The target was a DUF6894 family protein from Novosphingobium: MPTYYFDIYNGEAAPDLTGTELGNVQEARVMAVRFLGQVLLEKADVIERNSCWRVEVSREDRQLLFSVTLAVEDRPVS

The starting nanobody, numbered sequentially along its chain, was: QVQLQESGGGLVQAGGSLRLSCAASGSIFRIYRMGWYRQAPGKQRELVAAIYDDGSIDYANSVKGRFTISRDNAANTVYLQMNSLKPEDTAVYYCNVILQILNGYEFDYWGQGTQVTVSS

This is the structural model for those sequences.
Amino acid sequence: MPTYYFDIYNGEAAPDLTGTELGNVQEARVMAVRFLGQVLLEKADVIERNSCWRVEVSREDRQLLFSVTLAVEDRPVS
Amino acid sequence: QVQLQESGGGLVQAGGSLRLSCAASGSIFRIYRMGWYRQAPGKQRELVAAIYDDGSIDYANSVKGRFTISRDNAANTVYLQMNSLKPEDTAVYYCNVILQILNGYEFDYWGQGTQVTVSS
């Protein structure tokens, strides 16, 4: 089974040094989305305005396959 | 959202036994570590026992030989068999679960606690 790497960015970079064996890229996409969903559930009370969480997904060759981004963007008061 | 259901506490005489259990539900990720902490009045919370997904086990020195931790991975449930109980084992016992998701990210969850009272 291919190994997928999930690099996480939230102000600081957290490269994935271990990887996860998954059957295909669709499974990797689901895992990335579920990861961000879990972060939202657990950190909803402390997520600050203008914050950004990004998961970058690659295989063994470390070429980026896709990314999933959560961003909180405040709008100026008009 | 992980929910923890603790049971098995109560009042017991010294030398007796109790079995605590804690069932975790609502996790879509692997539960890496399950365990028990306790806190007696006026004292800091301390580790009692922990069991990892690979079967590794840690015990506090004060309970070795008397307490046995085990887990049922299919039921996401951890058990603590407490034998030869002593009055100093009296405390609130807290279930703790560490969920390991991706890239070393972990979330930990705590139960509400269950009272264990050992009378002399």

Nothing was measured in the lab; every structure and outcome here was computed.

The first design was F29->Y/Y105->H/F107->I. The binder's F29, in CDR1, had packed against the target's M31 and R34, while in CDR3, Y105 lay on the target's I8, F35 and W53, and F107 on its Q38, V39 and E42. Against the starting sequence, the predicted advantage went to the original. The variant had no reliable pose, perhaps because smaller CDR3 side chains covered that largely hydrophobic surface less well.

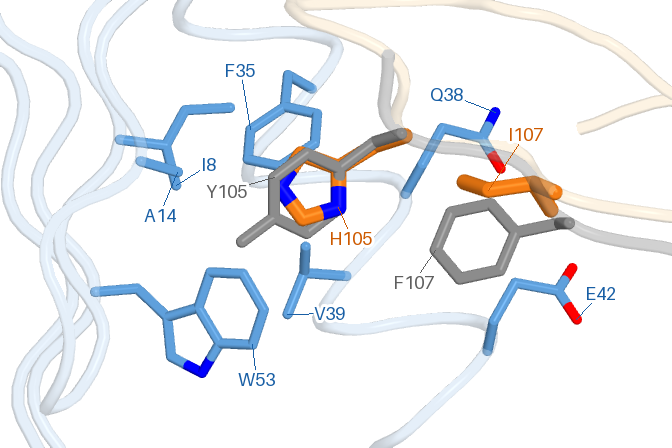
Y105->H/F107->I near target I8, F35, V39 and W53, with old side chains gray, new ones orange and target residues blue. The close-ups each come from a single predicted structure, whose polar contacts are dashed; the description keeps to bonds found in a majority of the models.

Next came F29->R/F107->Y, replacing two rings that rested on helical target residues. Grafting these onto the parent sequence loosened its modelled grip, and the placement became uncertain. An arginine might have been repelled by the target's R34, or the added hydroxyl poorly accommodated.

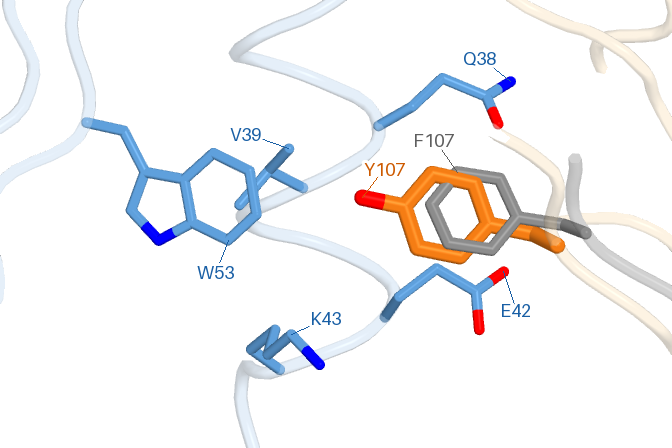
F107->Y beside target Q38, V39 and E42.

Y105->D/Y109->H changed the tyrosine on the target's I8, F35 and W53, and another CDR3 tyrosine that hydrogen-bonded to its Q38 and E42. Per the model, this probably lowered affinity. No convincing complex emerged; burying aspartate against nonpolar side chains would be costly.

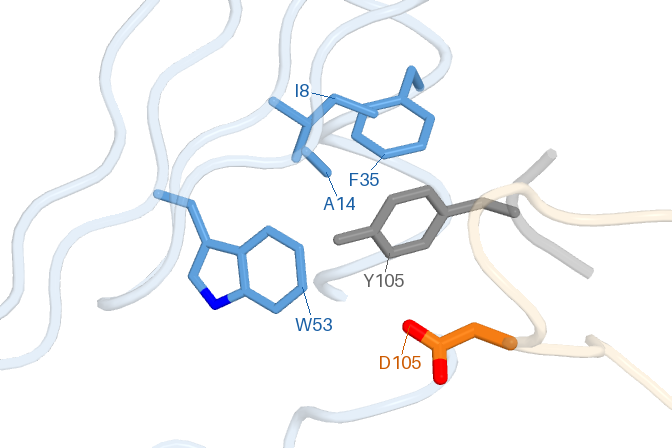
Y105->D laid onto the earlier pose, near target I8, F35 and W53.

I28->F/F29->I/L102->K altered the CDR1 pair beside the target's R34 and a CDR3 leucine nestled against its F6, M31 and F35. The variant's predicted engagement faded, leaving no trustworthy pose. Lysine in so greasy a site was a plausible cause, though the CDR1 substitutions could have contributed.

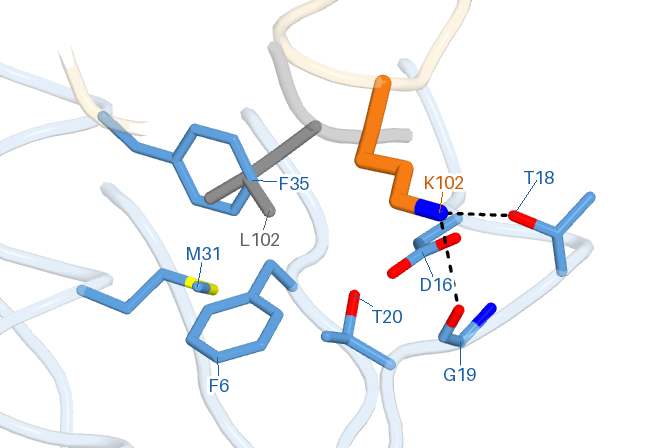
L102->K near target F6, M31 and F35.

L102->N/Y109->N replaced the same leucine and the tyrosine bonded to the target's Q38 and E42. With these in place, computed binding fell, and the model could not settle the complex. Asparagine is close to leucine in size but polar, so it probably made a poor partner for the target's F6 and F35.

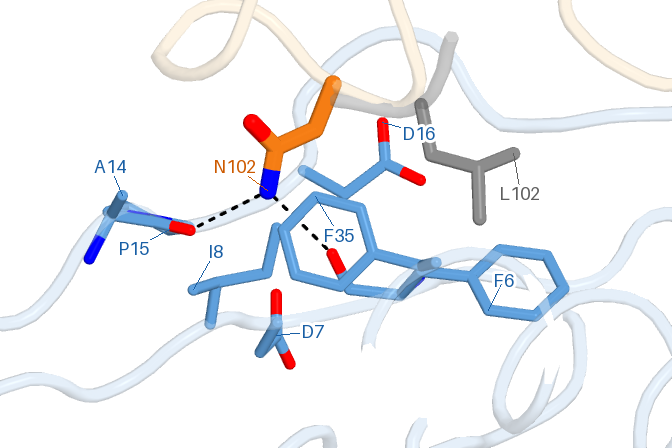
N in place of L102 (L102->N), near target F6, I8 and F35.

In I28->L/I101->R, the outgoing isoleucines had touched the target's R34 from CDR1 and its F35 from CDR3, respectively. Here the predicted advantage went to the variant, which became the parent sequence. Neither new residue made a persistent target contact. The binder's Q100 and F107 gained packing on the target's F35, while F29 and L102 lost its M31. The effect may have been indirect; the contacts did not really explain it.

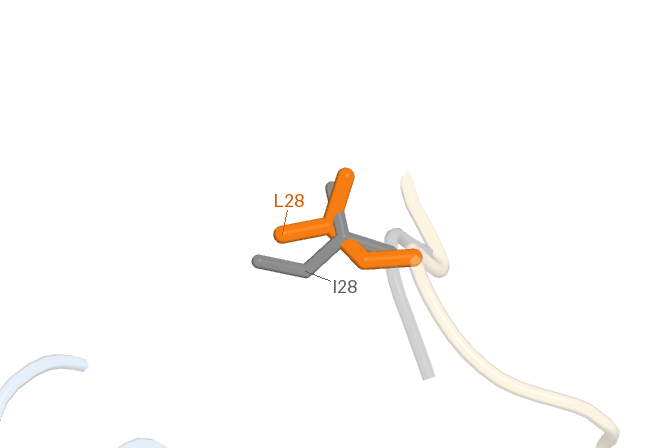
I28->L with the old binder laid onto the new pose, and no target residue near enough to draw.

N103->G/Y105->P removed the tyrosine ring along with a CDR3 asparagine that hydrogen-bonded to the target's backbone at F6 and A14 and packed on its I8 and D16. Grafting in this pair greatly weakened the predicted grip. There was no dependable pose, and adding a flexible glycine and a rigid proline could have reshaped the loop as well as stripping its contacts.

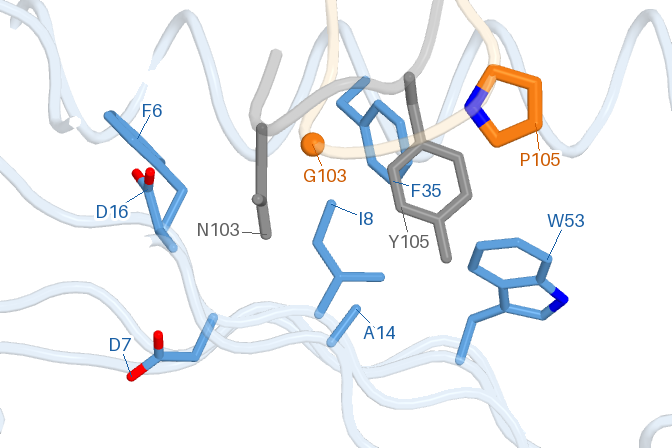
N103->G/Y105->P laid onto the earlier pose, near target F6, I8, A14, F35 and W53.

F29->I/L99->S/F107->V followed. The binder's F29 lay on the target's R34, L99 in CDR3 only grazed Q38, and F107 spanned F35, Q38, V39 and E42. The model suggested a sharp drop in affinity and could not place the binder reliably. Valine probably lacked the reach to cover that stretch of helix.

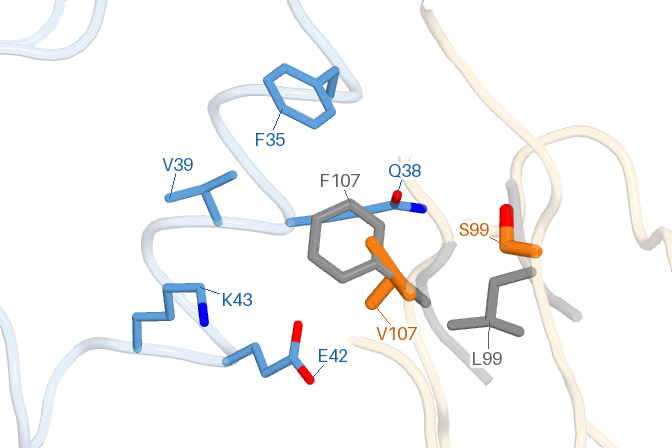
L99->S/F107->V beside target F35, Q38, V39 and E42.

Q100->E/N103->P changed a CDR3 glutamine lying against the target's R34 and F35, and the asparagine bonded to the target's backbone. Engagement likely faded a great deal, with no credible pose predicted. Proline cannot reproduce asparagine's hydrogen bonds, and glutamate brought a charge near the target's F35, but their effects could not be separated.

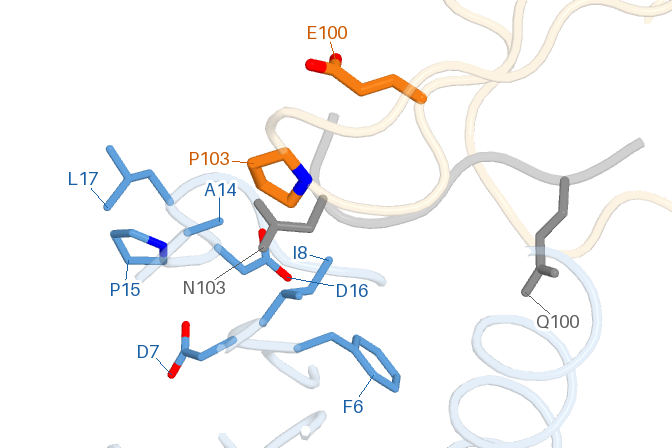
Q100->E/N103->P near target F6, I8, A14 and D16.

N103->P/G104->A paired the same proline with a substitution at the neighbouring glycine, which had no consistent target contact. With these in place, predicted binding rose greatly, and this became the parent sequence. The pose shifted: P103 packed on the target's D16 and T18, and A104 on its A14 and D16. The binder's R101 now lay on F35 and Q38 and hydrogen-bonded to the latter, while F29 left R34 and Q100 left F35.

Proline and alanine both restrict the backbone, so they may have held CDR3 in a shape that suited the target's loop. Evidently the asparagine's hydrogen bonds were dispensable, and the proline's effect depended on its companions.

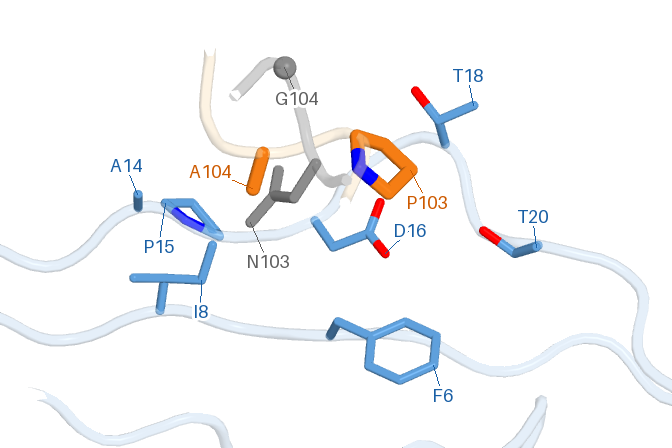
N103->P/G104->A beside target A14, D16 and T18.

P103->E/F107->Y replaced the proline on the target's D16 and T18 and the ring across its F35, Q38, V39 and E42. The predicted advantage lay heavily with the parent sequence, and the variant's position was unresolved. Glutamate might have been repelled by the target's D16, although tyrosine at 107 had also appeared in an earlier weakened design.

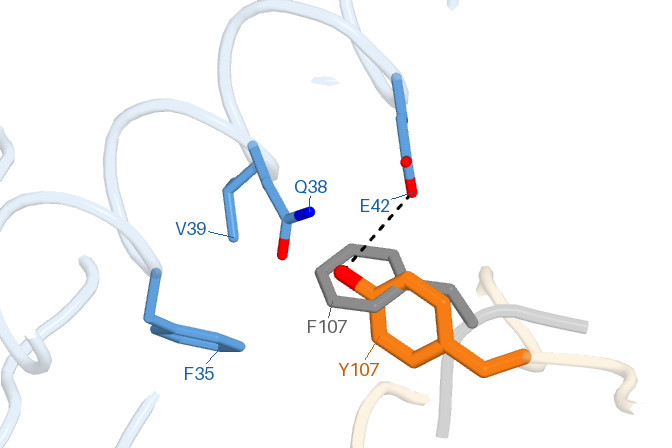
F107->Y near target F35, Q38, V39 and E42.

Y105->I/F107->D/Y109->N exchanged three CDR3 aromatics. Y105 by now hydrogen-bonded to the target's K43 besides its usual packing, F107 covered the helix, and Y109 bonded to the target's E42. Grafting these in severely loosened the modelled grip and gave no reliable complex. Much nonpolar surface was gone, and aspartate would probably have sat badly near the target's V39 and E42.

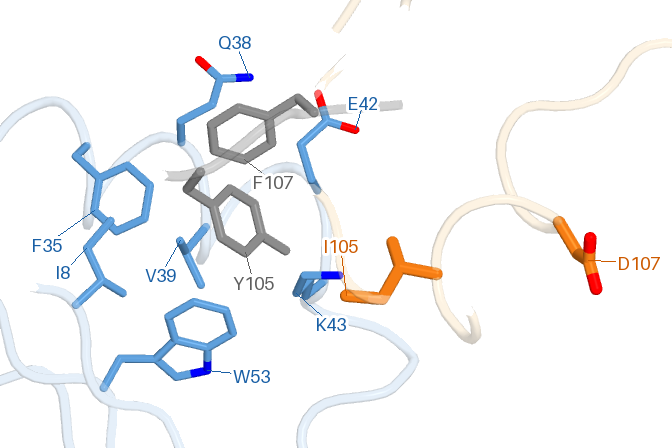
Y105->I/F107->D laid onto the earlier pose, near target F35, V39, E42 and W53.

L102->Q/Y105->M/Y109->L altered the leucine against the target's F6, I8, M31 and F35, plus the tyrosines reaching its K43 and E42. Per the model, affinity probably fell steeply, and no pose was convincing. Glutamine put a polar group in a hydrophobic site, while methionine offered neither a flat ring nor a hydroxyl; either could have mattered.

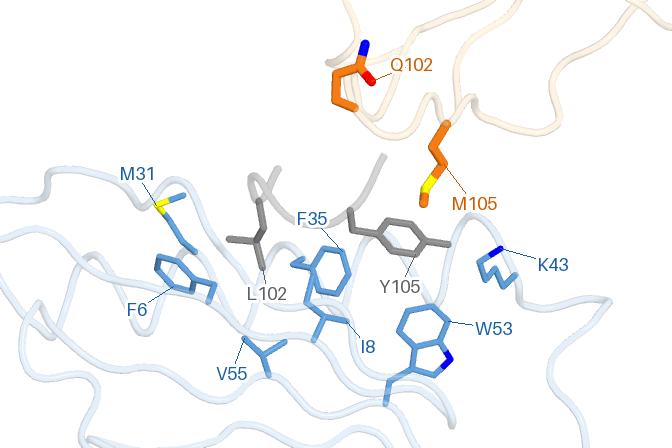
L102->Q/Y105->M laid onto the earlier pose, near target F6, I8, M31, F35 and W53.

In F29->M/Y105->D, the outgoing phenylalanine now touched the target's Q38, and the tyrosine its I8, F35, W53 and K43. Predicted engagement faded markedly, with the placement uncertain. Any attraction between aspartate and the target's K43 apparently could not offset the lost packing.

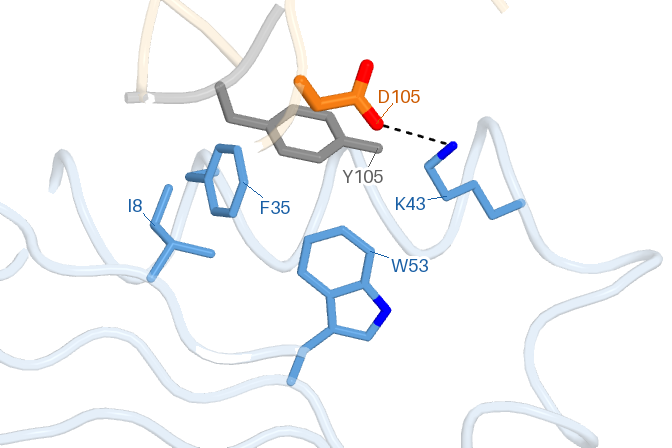
Y105->D near target I8, F35, K43 and W53.

P103->T/Y105->Q replaced the proline against the target's D16 and T18 and that same tyrosine. With both in place, computed binding fell a long way, and no dependable pose remained. The loop may have lost both its stiffness and an aromatic anchor.

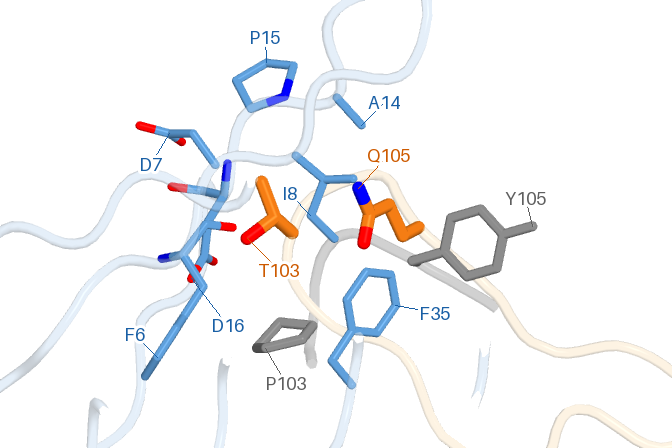
P103->T/Y105->Q laid onto the earlier pose, near target I8, A14, D16 and F35.

L99->M/R101->I/Y109->F changed a leucine with no lasting target contact, the arginine that lay on the target's R34, F35 and Q38 and bonded to Q38, and the tyrosine bonded to its E42. The predicted advantage went to the variant, which was carried forward as the parent sequence. M99 reached Q38, the restored I101 kept the arginine's packing partners, and F109 still rested on E42.

The side-chain hydrogen bonds from 101 and 109 disappeared, but the binder's S27 now bonded to the target's Q38, and framework V2 made a backbone hydrogen bond with its E42. The binder's F29 moved from Q38 to M31, and F107 lost E42. Added packing or removal of a positive charge near the target's R34 may have helped, though no substitution was tested alone.

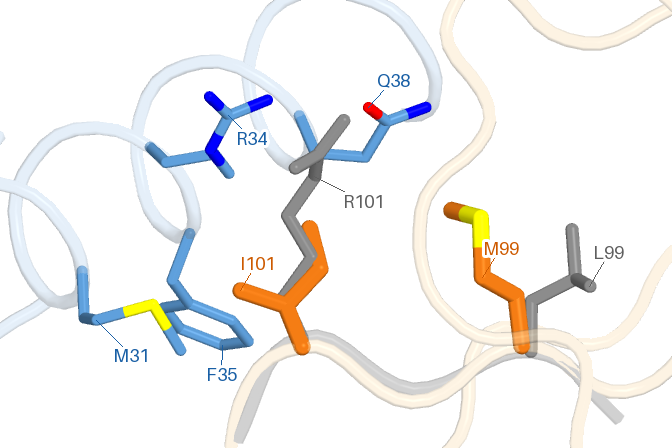
L99->M/R101->I beside target M31, R34, F35 and Q38.

S27->D/P103->S/Y105->K altered the CDR1 serine bonded to the target's Q38, the proline on its loop and the tyrosine on its I8, F35 and W53. Grafting these onto the parent sequence greatly loosened the predicted grip, leaving no credible pose. Lysine would have faced hydrophobic residues and the target's K43, and serine may have relaxed the loop.

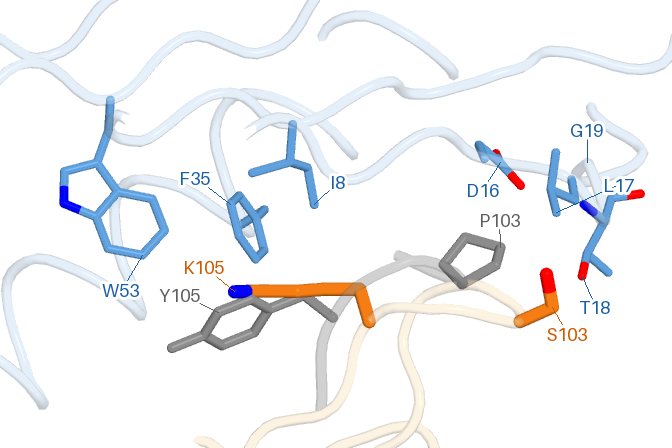
P103->S/Y105->K laid onto the earlier pose, near target I8, D16, T18, F35 and W53.

S27->Y/F29->Q/F109->N changed that serine, the ring on the target's M31 and R34, and the ring on its E42. Per the model, affinity was probably about the same, so the parent sequence was retained. Y27 hydrogen-bonded to the target's R34, made a backbone bond with Q38 and packed on L41, while Q29 bonded to R34 and Q38. N109 only brushed E42, which the binder's Q1 and F107 now touched, and I101 lost R34.

New polar contacts may have balanced the lost packing. Since asparagine at 109 was tolerated here, its companions looked the likelier culprits in the earlier designs containing it.

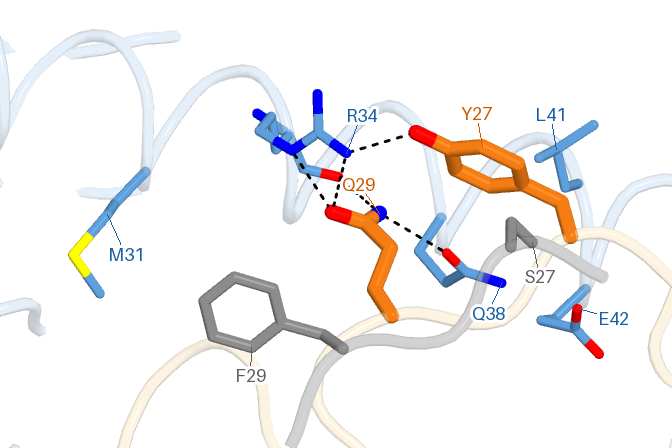
S27->Y/F29->Q near target M31, R34, Q38 and L41.

The best design overall carried I28->L/L99->M/N103->P/G104->A/Y109->F, with a confidently modelled interface and far better predicted binding than the start: QVQLQESGGGLVQAGGSLRLSCAASGSLFRIYRMGWYRQAPGKQRELVAAIYDDGSIDYANSVKGRFTISRDNAANTVYLQMNSLKPEDTAVYYCNVIMQILPAYEFDFWGQGTQVTVSS

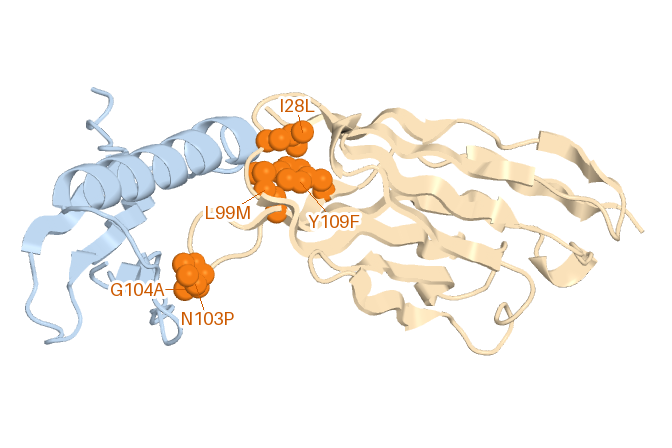
The whole final complex, with the target pale blue, the binder pale orange and side chains differing from the start as orange spheres.

The predictions favored a hydrophobic CDR3 gathered around the target's F35. That meant leucine at binder position 102 against the target's F6, I8, M31, F35 and V55; tyrosine at 105, with its ring on I8, F35 and W53 and a hydrogen bond to K43; and phenylalanine at 107 across F35, Q38 and V39. Every design replacing one of these fared worse, although always with other substitutions alongside. Against the target's A14, D16 and T18, the model preferred the compact, conformationally restricted pair P103 and A104.

Along the helix, it favored nonpolar M99, I101 and F109 as a set, while binder positions 27, 29 and 109 could together accept polar side chains near the target's R34, Q38 and E42. The predictions argued against polar or charged replacements for L102, giving up the rings at 105 or 107, adding a hydroxyl at 107, and exchanging P103 for a more flexible residue.